The binder covers a surface where strands meet loops, with helical residues at its edge, on a cytoplasmic protein from Brachybacterium. The sequence shown may be a single domain of that protein.

Target sequence: MDGTALQQVARARAEELPAAKMTLPFGPDYDVAKVLGKMFLLLTEAKGTPVAVVKAEPRDAEALRGAHPEITPGYHMNKRHWITLNPGGLEAEFVRELVTDSYLLVVETLPRARRPVDPQTFLAAEGGTGTSSTDGPAA

The starting design, an 89-residue minibinder: MIRITGAMLYRLVKEVRRSPEAMRDFRALLARNPAVYFAYEAILVAGDEGGDDTVELSEEEVDALRRFMRRNGYERDLDELEEEVAASQ

Computed backbone of the complex, before any changes:
């Protein structure tokens, strides 16, 4: 998908996630999604290219970069824990999964009593009936 | 690009947060320097994990940190920054 579509998909997913808030620390050039004050998504342009930046476990980040030419080291961030999603062949559902994974990793850093969701069960609970992907809301 | 350790940035941030005057100045630095801002945000997310990780800053961004440290009297942090800049060669 193109960069505008990539960012729209990532933003839409971030806005669906419990207690997530979009912020504009530098005006329209940098859109930052946070959960209880902690960043899990950055939407920006890297050298004129619209991108999405998300947190990943170091082993997953390494594997994702190896498997997907559109996935590169984190723009402006520490390289082991953040990846950049570039325009190209990434599917919308895969981008949504990566945003969700980042959110859950950041939720795990919160004190257990303050977590808006249980990161171990969130995906199962969101799926509801356990049927095909067409059953869930796409919002 | 110049590599700076998360540990150095973490120590600086802890000191800065103790001083409302320094924190106001630091917020102004962050507003003009996206890479420093996102390094700061990543430190907040990392908790205890960020120590040996690095971030890459341009020379201009490192200069912004130098000026900030001098203005606020963070001479020890400035010495550490210069050691890391030299090691990044």

All structures here are computed, as is the direction of every change in binding, and none has been checked by experiment. Each mutant is made from the incumbent, the best design up to that point.

## Position 31

What does A31L do in the binder's second helix?

It is predicted to leave binding about the same and is not kept. Ala31 only grazes target Phe26, and leucine adds just a glancing touch on target Pro25.

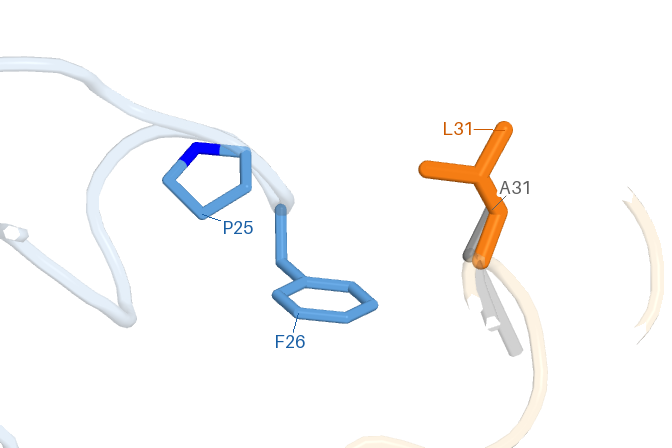
A31L beside Pro25 and Phe26, with the old side chain gray, the new one orange and target residues blue. Here and below, any dashes link polar atoms that lie close in one sampled model; the description keeps to bonds found in a majority of the models.

## Position 38

How does F38H, in the third helix, fare?

The mutant is predicted to bind worse and is dropped. Phe38 nestles among target Phe26, Tyr30, Val32, Met39, Leu42, His76 and Met77. The histidine version cannot be placed reliably, but a polar ring probably suits this largely hydrophobic patch less well.

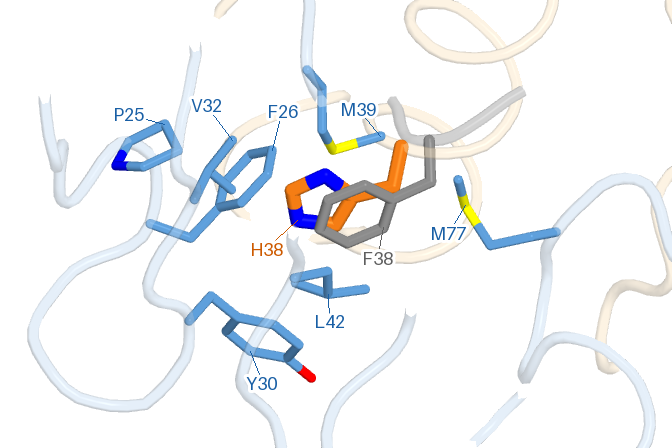
F38H among target residues including Phe26, Tyr30, Met39 and Leu42.

## Position 45

Does V45Y, later in that helix, help or hurt?

It is expected to hurt, so valine stays. Val45 rests against target Lys55, where tyrosine may be too bulky, although the mutant yields no dependable structure to check.

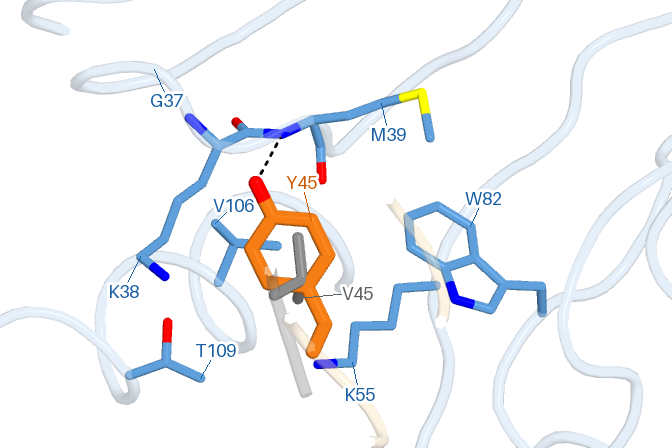
V45Y with target residues including Lys38, Lys55, Trp82 and Val106.

## Positions 30 and 53

What follows from pairing L30V in the second helix with D53S in a loop?

The result is a predicted loss, and neither is kept. Leu30 brushes target Phe26, while Asp53 lies against target Asn78. The mutant's placement is uncertain, and either shortened side chain could be responsible.

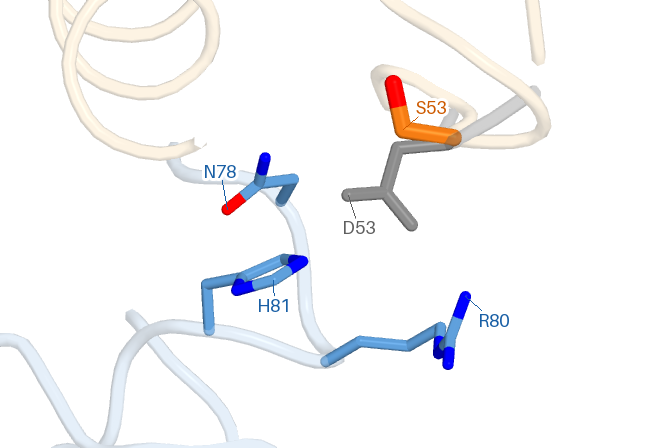
D53S overlaid on the earlier pose, near target Asn78, Arg80 and His81.

## Position 65

What is the effect of L65I in the fourth helix?

Predicted binding hardly moves, and the incumbent stands. Neither leucine nor isoleucine makes lasting contact with the target here.

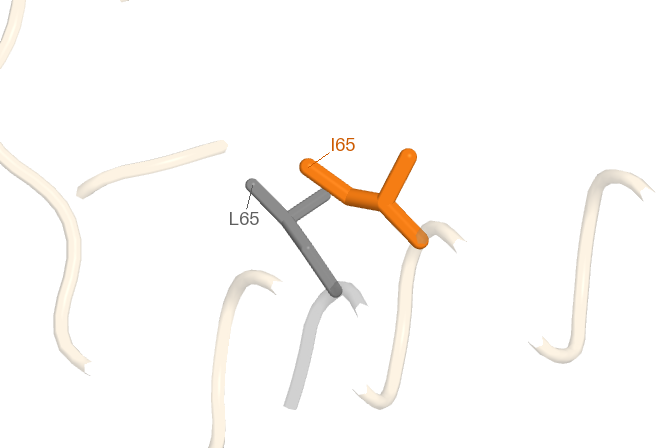
L65I, with no target residue near enough to draw.

## Position 6

How does the first helix respond to G6F?

The substitution is predicted to improve binding, making this mutant the incumbent. Gly6 has no stable contact, whereas Phe6 lays its ring against target Asn78, plausibly extending the buried surface. Binder Val45 also picks up target Val106.

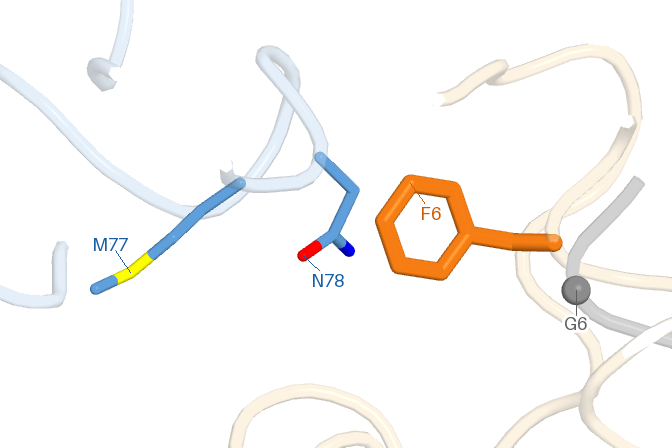
G6F next to target Met77 and Asn78.

## Position 37

What happens with Y37Q in the third helix?

A large loss is predicted, so tyrosine remains. Tyr37 leans on target Pro25 and Phe26 and hydrogen-bonds to target Lys34. The mutant has no trustworthy pose, but since glutamine can also hydrogen-bond, the missing ring is the likelier cause.

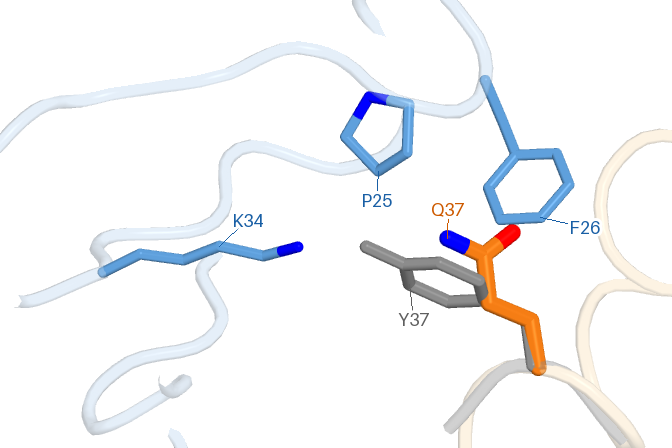
Y37Q overlaid on the earlier pose, beside target Pro25, Phe26 and Lys34.

## Positions 6 and 38

How do F6E and F38N perform together?

They are predicted to impair binding severely and are discarded. Polar groups replace both the ring on target Asn78 and the ring in the patch around target Tyr30 and Leu42. No reliable complex emerges; lost hydrophobic packing is a likely reason, with each site's share unknown.

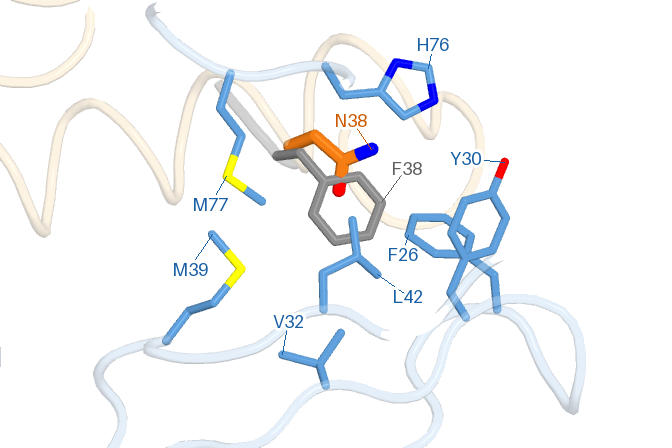
F38N overlaid on the earlier pose, among target residues including Tyr30, Leu42 and His76.

## Positions 6 and 44

What about F6H combined with L44E in the third helix?

Binding is expected to stay level, leaving the incumbent in place. His6 meets target Asn78 more lightly than Phe6, and Glu44, like leucine, skims target Lys38. New contacts may compensate: binder Val45 makes a backbone hydrogen bond to target Thr109, while binder Glu49 forms a salt bridge with target Lys55 and touches target His81.

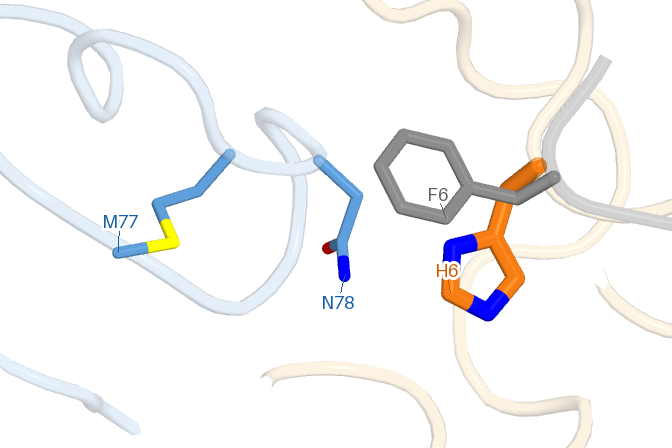
F6H next to target Met77 and Asn78.

## Threonine at 37

Where does Y37T rank?

It is predicted to bind far worse and is set aside. Its pose is unresolved, but short, branched threonine probably cannot cover target Pro25 and Phe26 or reach target Lys34 as tyrosine does.

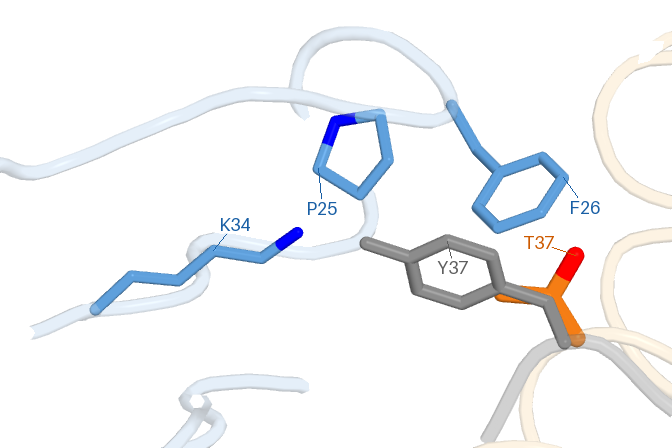
Y37T overlaid on the earlier pose, beside target Pro25, Phe26 and Lys34.

## Positions 37 and 53

What comes of Y37D with D53H?

The pair brings a large predicted loss and is not retained. Tyr37's ring is removed from target Pro25 and Phe26, and Asp53 from target Asn78 and Arg80. The new contacts cannot be assigned with confidence. Earlier mutants suggest that losing the ring could suffice, though His53 may contribute.

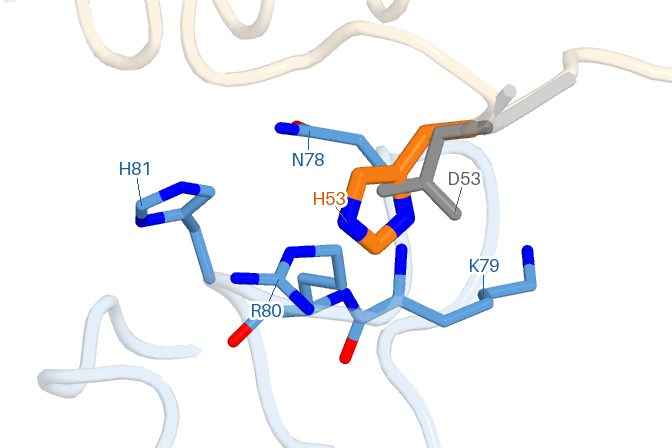
D53H overlaid on the earlier pose, near target Asn78, Lys79, Arg80 and His81.

## Position 53

Does D53Y alone raise or lower predicted binding?

It is predicted to impair binding, so aspartate stays. Tyr53 preserves the packing against target Asn78 and Arg80 and even adds a hydrogen bond to that arginine. The contacts do not explain the loss.

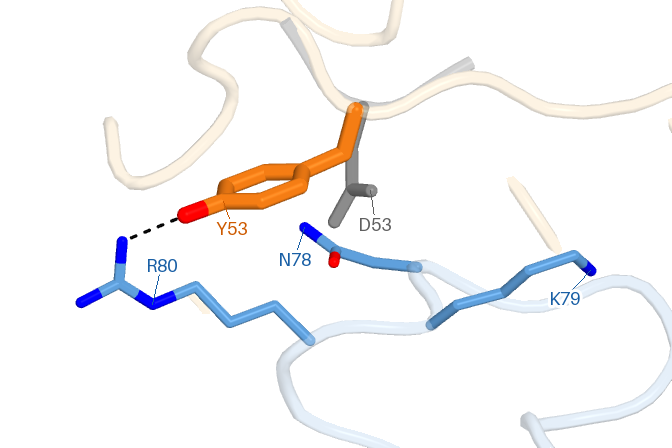
D53Y beside target Asn78, Lys79 and Arg80.

## Position 46

What does A46D do in the loop after the third helix?

It gives a large predicted gain and joins Phe6 in the new incumbent. Ala46 has no persistent partner, but Asp46 forms a salt bridge with Lys55, packs against His81 and hydrogen-bonds to Trp82, all on the target. A carboxylate seems well matched to this positive charge and nearby hydrogen-bond donor.

Elsewhere, binder Ala42 gains target Met77, binder Val45 trades target Val106 for Trp82, and binder Asp48 forms a salt bridge with target Arg80 as binder Asp53 leaves it.

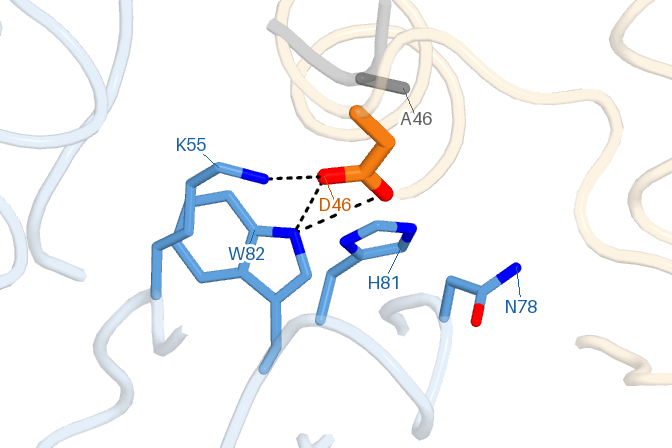
A46D among target Lys55, Asn78, His81 and Trp82.

## Positions 37 and 50

How does Y37V fare alongside the loop substitution G50L?

This mutant is predicted to bind much worse and goes no further. Val37 holds target Phe26 but loses Pro25 and Lys34, while position 50 moves its faint contact from target Asn78 to His81. The binder shifts: its Phe6 leaves target Asn78, and its Pro34 and Phe38 leave target Phe26, with Phe38 reaching target Val53 and Tyr75. The lost ring is again a suspect, although Leu50 cannot be cleared.

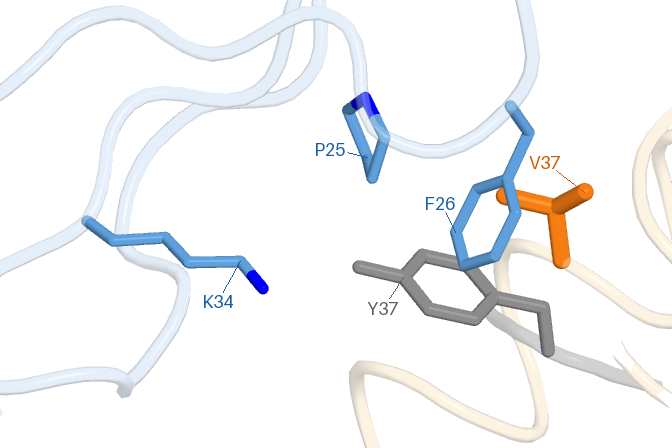
Y37V beside target Pro25, Phe26 and Lys34.

## Position 32

What changes with R32L in the second helix?

No clear change in binding is predicted, and arginine is retained. Both side chains merely brush target Phe26. Small rearrangements elsewhere may cancel out, as binder Asp46 gains packing on target Trp82 and binder Asp48 loses its bonds to target Arg80 and His81.

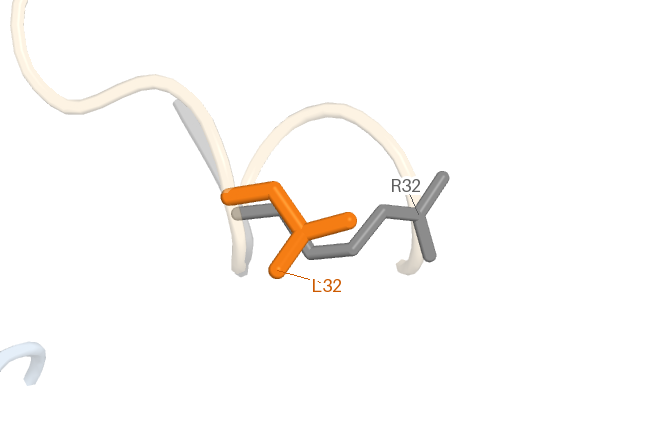
R32L, with no target residue within drawing distance.

## Position 35

Is A35L, in the third helix, a gain or a loss?

It is a predicted loss, and the incumbent holds. Both residues sit against target His76, but with leucine, binder Phe38 loses target Met39 and His76, and binder Thr54 loses a backbone hydrogen bond to target Lys79. The extra bulk may wedge the surfaces apart.

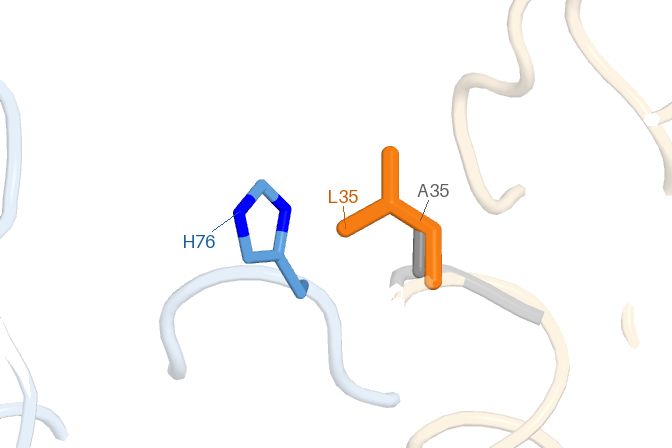
A35L against target His76.

## Position 44

How does L44F compare with the incumbent?

It is expected to hurt greatly and is rejected. Leucine's light touch on target Lys38 disappears, and phenylalanine finds no steady partner. Binder Phe6 and Ala42 lose target Met77, and Ala42 also loses target Trp82, though binder Asp48 gains a hydrogen bond to target Asn78. The ring may disturb how the helix is seated.

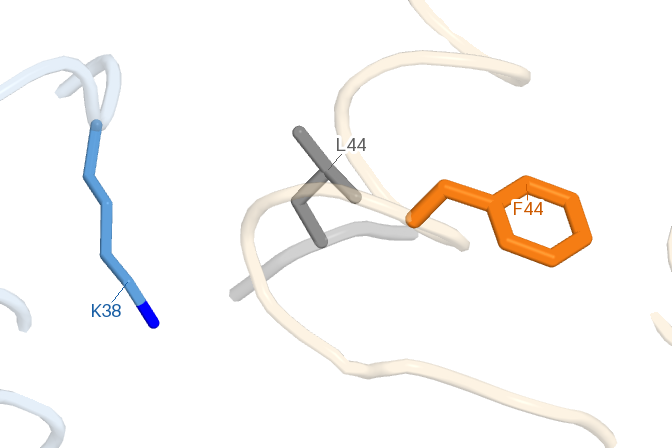
L44F near target Lys38.

## Positions 37 and 38

What results from making Y37W and F38L at once?

The mutant is predicted to bind better and becomes the incumbent. Trp37 keeps target Pro25 and Phe26, adds Val32, and packs against Lys34 in place of tyrosine's hydrogen bond. Leu38 keeps target Tyr30, Leu42 and His76 and adds Tyr75, giving up Phe26, Val32, Met39 and Met77. Farther off, binder Tyr10 gains a hydrogen bond to target Asn78, while binder Asp53 loses a salt bridge with target Lys79.

A broader ring and a smaller hydrophobic neighbor may share the patch more effectively, but neither substitution can be credited alone.

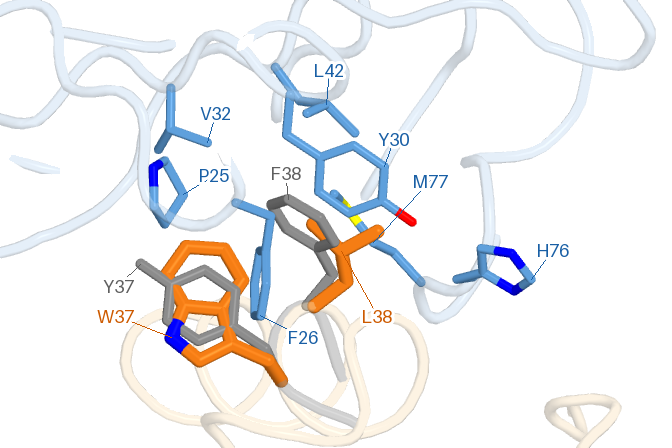
Y37W and F38L among target residues including Pro25, Phe26, Tyr30, Val32 and Leu42.

## Proline at 46

What does D46P do to the design?

It is predicted to impair binding sharply, so Asp46 stays. In this incumbent, aspartate lies against target His81, makes a backbone hydrogen bond with it and hydrogen-bonds to target Trp82. Pro46 only rests on target Thr109, and binder Val45 loses its contact with target Lys38 and its backbone hydrogen bond to Lys55. Proline lacks both a carboxylate and a backbone NH, and its rigidity may also reshape the loop.

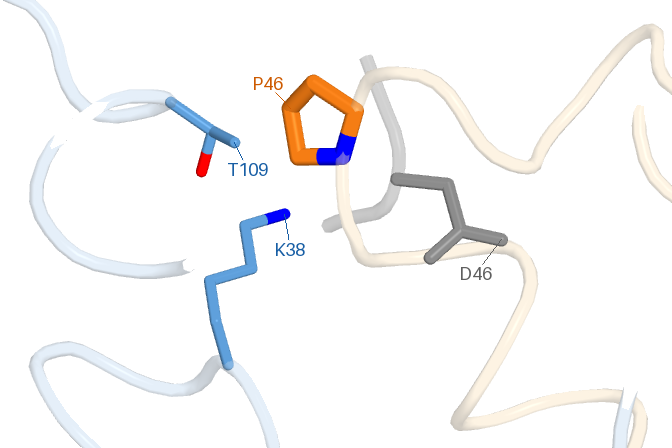
D46P near target Lys38 and Thr109, with the old binder overlaid on the new pose.

## What the target favors

The best design carries G6F, Y37W, F38L and A46D. Its interface is modelled with confidence, and it is predicted to bind far better than the start.

Its sequence: MIRITFAMLYRLVKEVRRSPEAMRDFRALLARNPAVWLAYEAILVDGDEGGDDTVELSEEEVDALRRFMRRNGYERDLDELEEEVAASQ

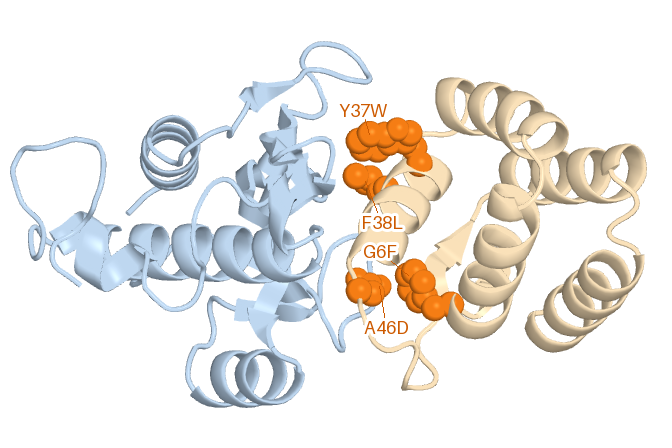
The final complex, with the target pale blue, the binder pale orange and side chains that differ from the start as orange spheres.

The predictions favor an interface carried by the binder's third helix and the following loop. Position 37 calls for a large aromatic ring over target Pro25 and Phe26, and position 38 for a hydrophobic side chain against target Tyr30, Leu42 and His76; tryptophan with leucine is the best pair tried. Aspartate at 46 suits the site formed by target Lys55, His81 and Trp82, and a ring at 6 adds contact with target Asn78. Binder Glu41, never varied, forms a salt bridge with target Lys34 in both the starting and final models.

The same predictions argue against small or nonaromatic polar residues at 37, polar residues at 38, proline at 46, and added bulk in the form of leucine at 35, phenylalanine at 44 or tyrosine at 45 or 53.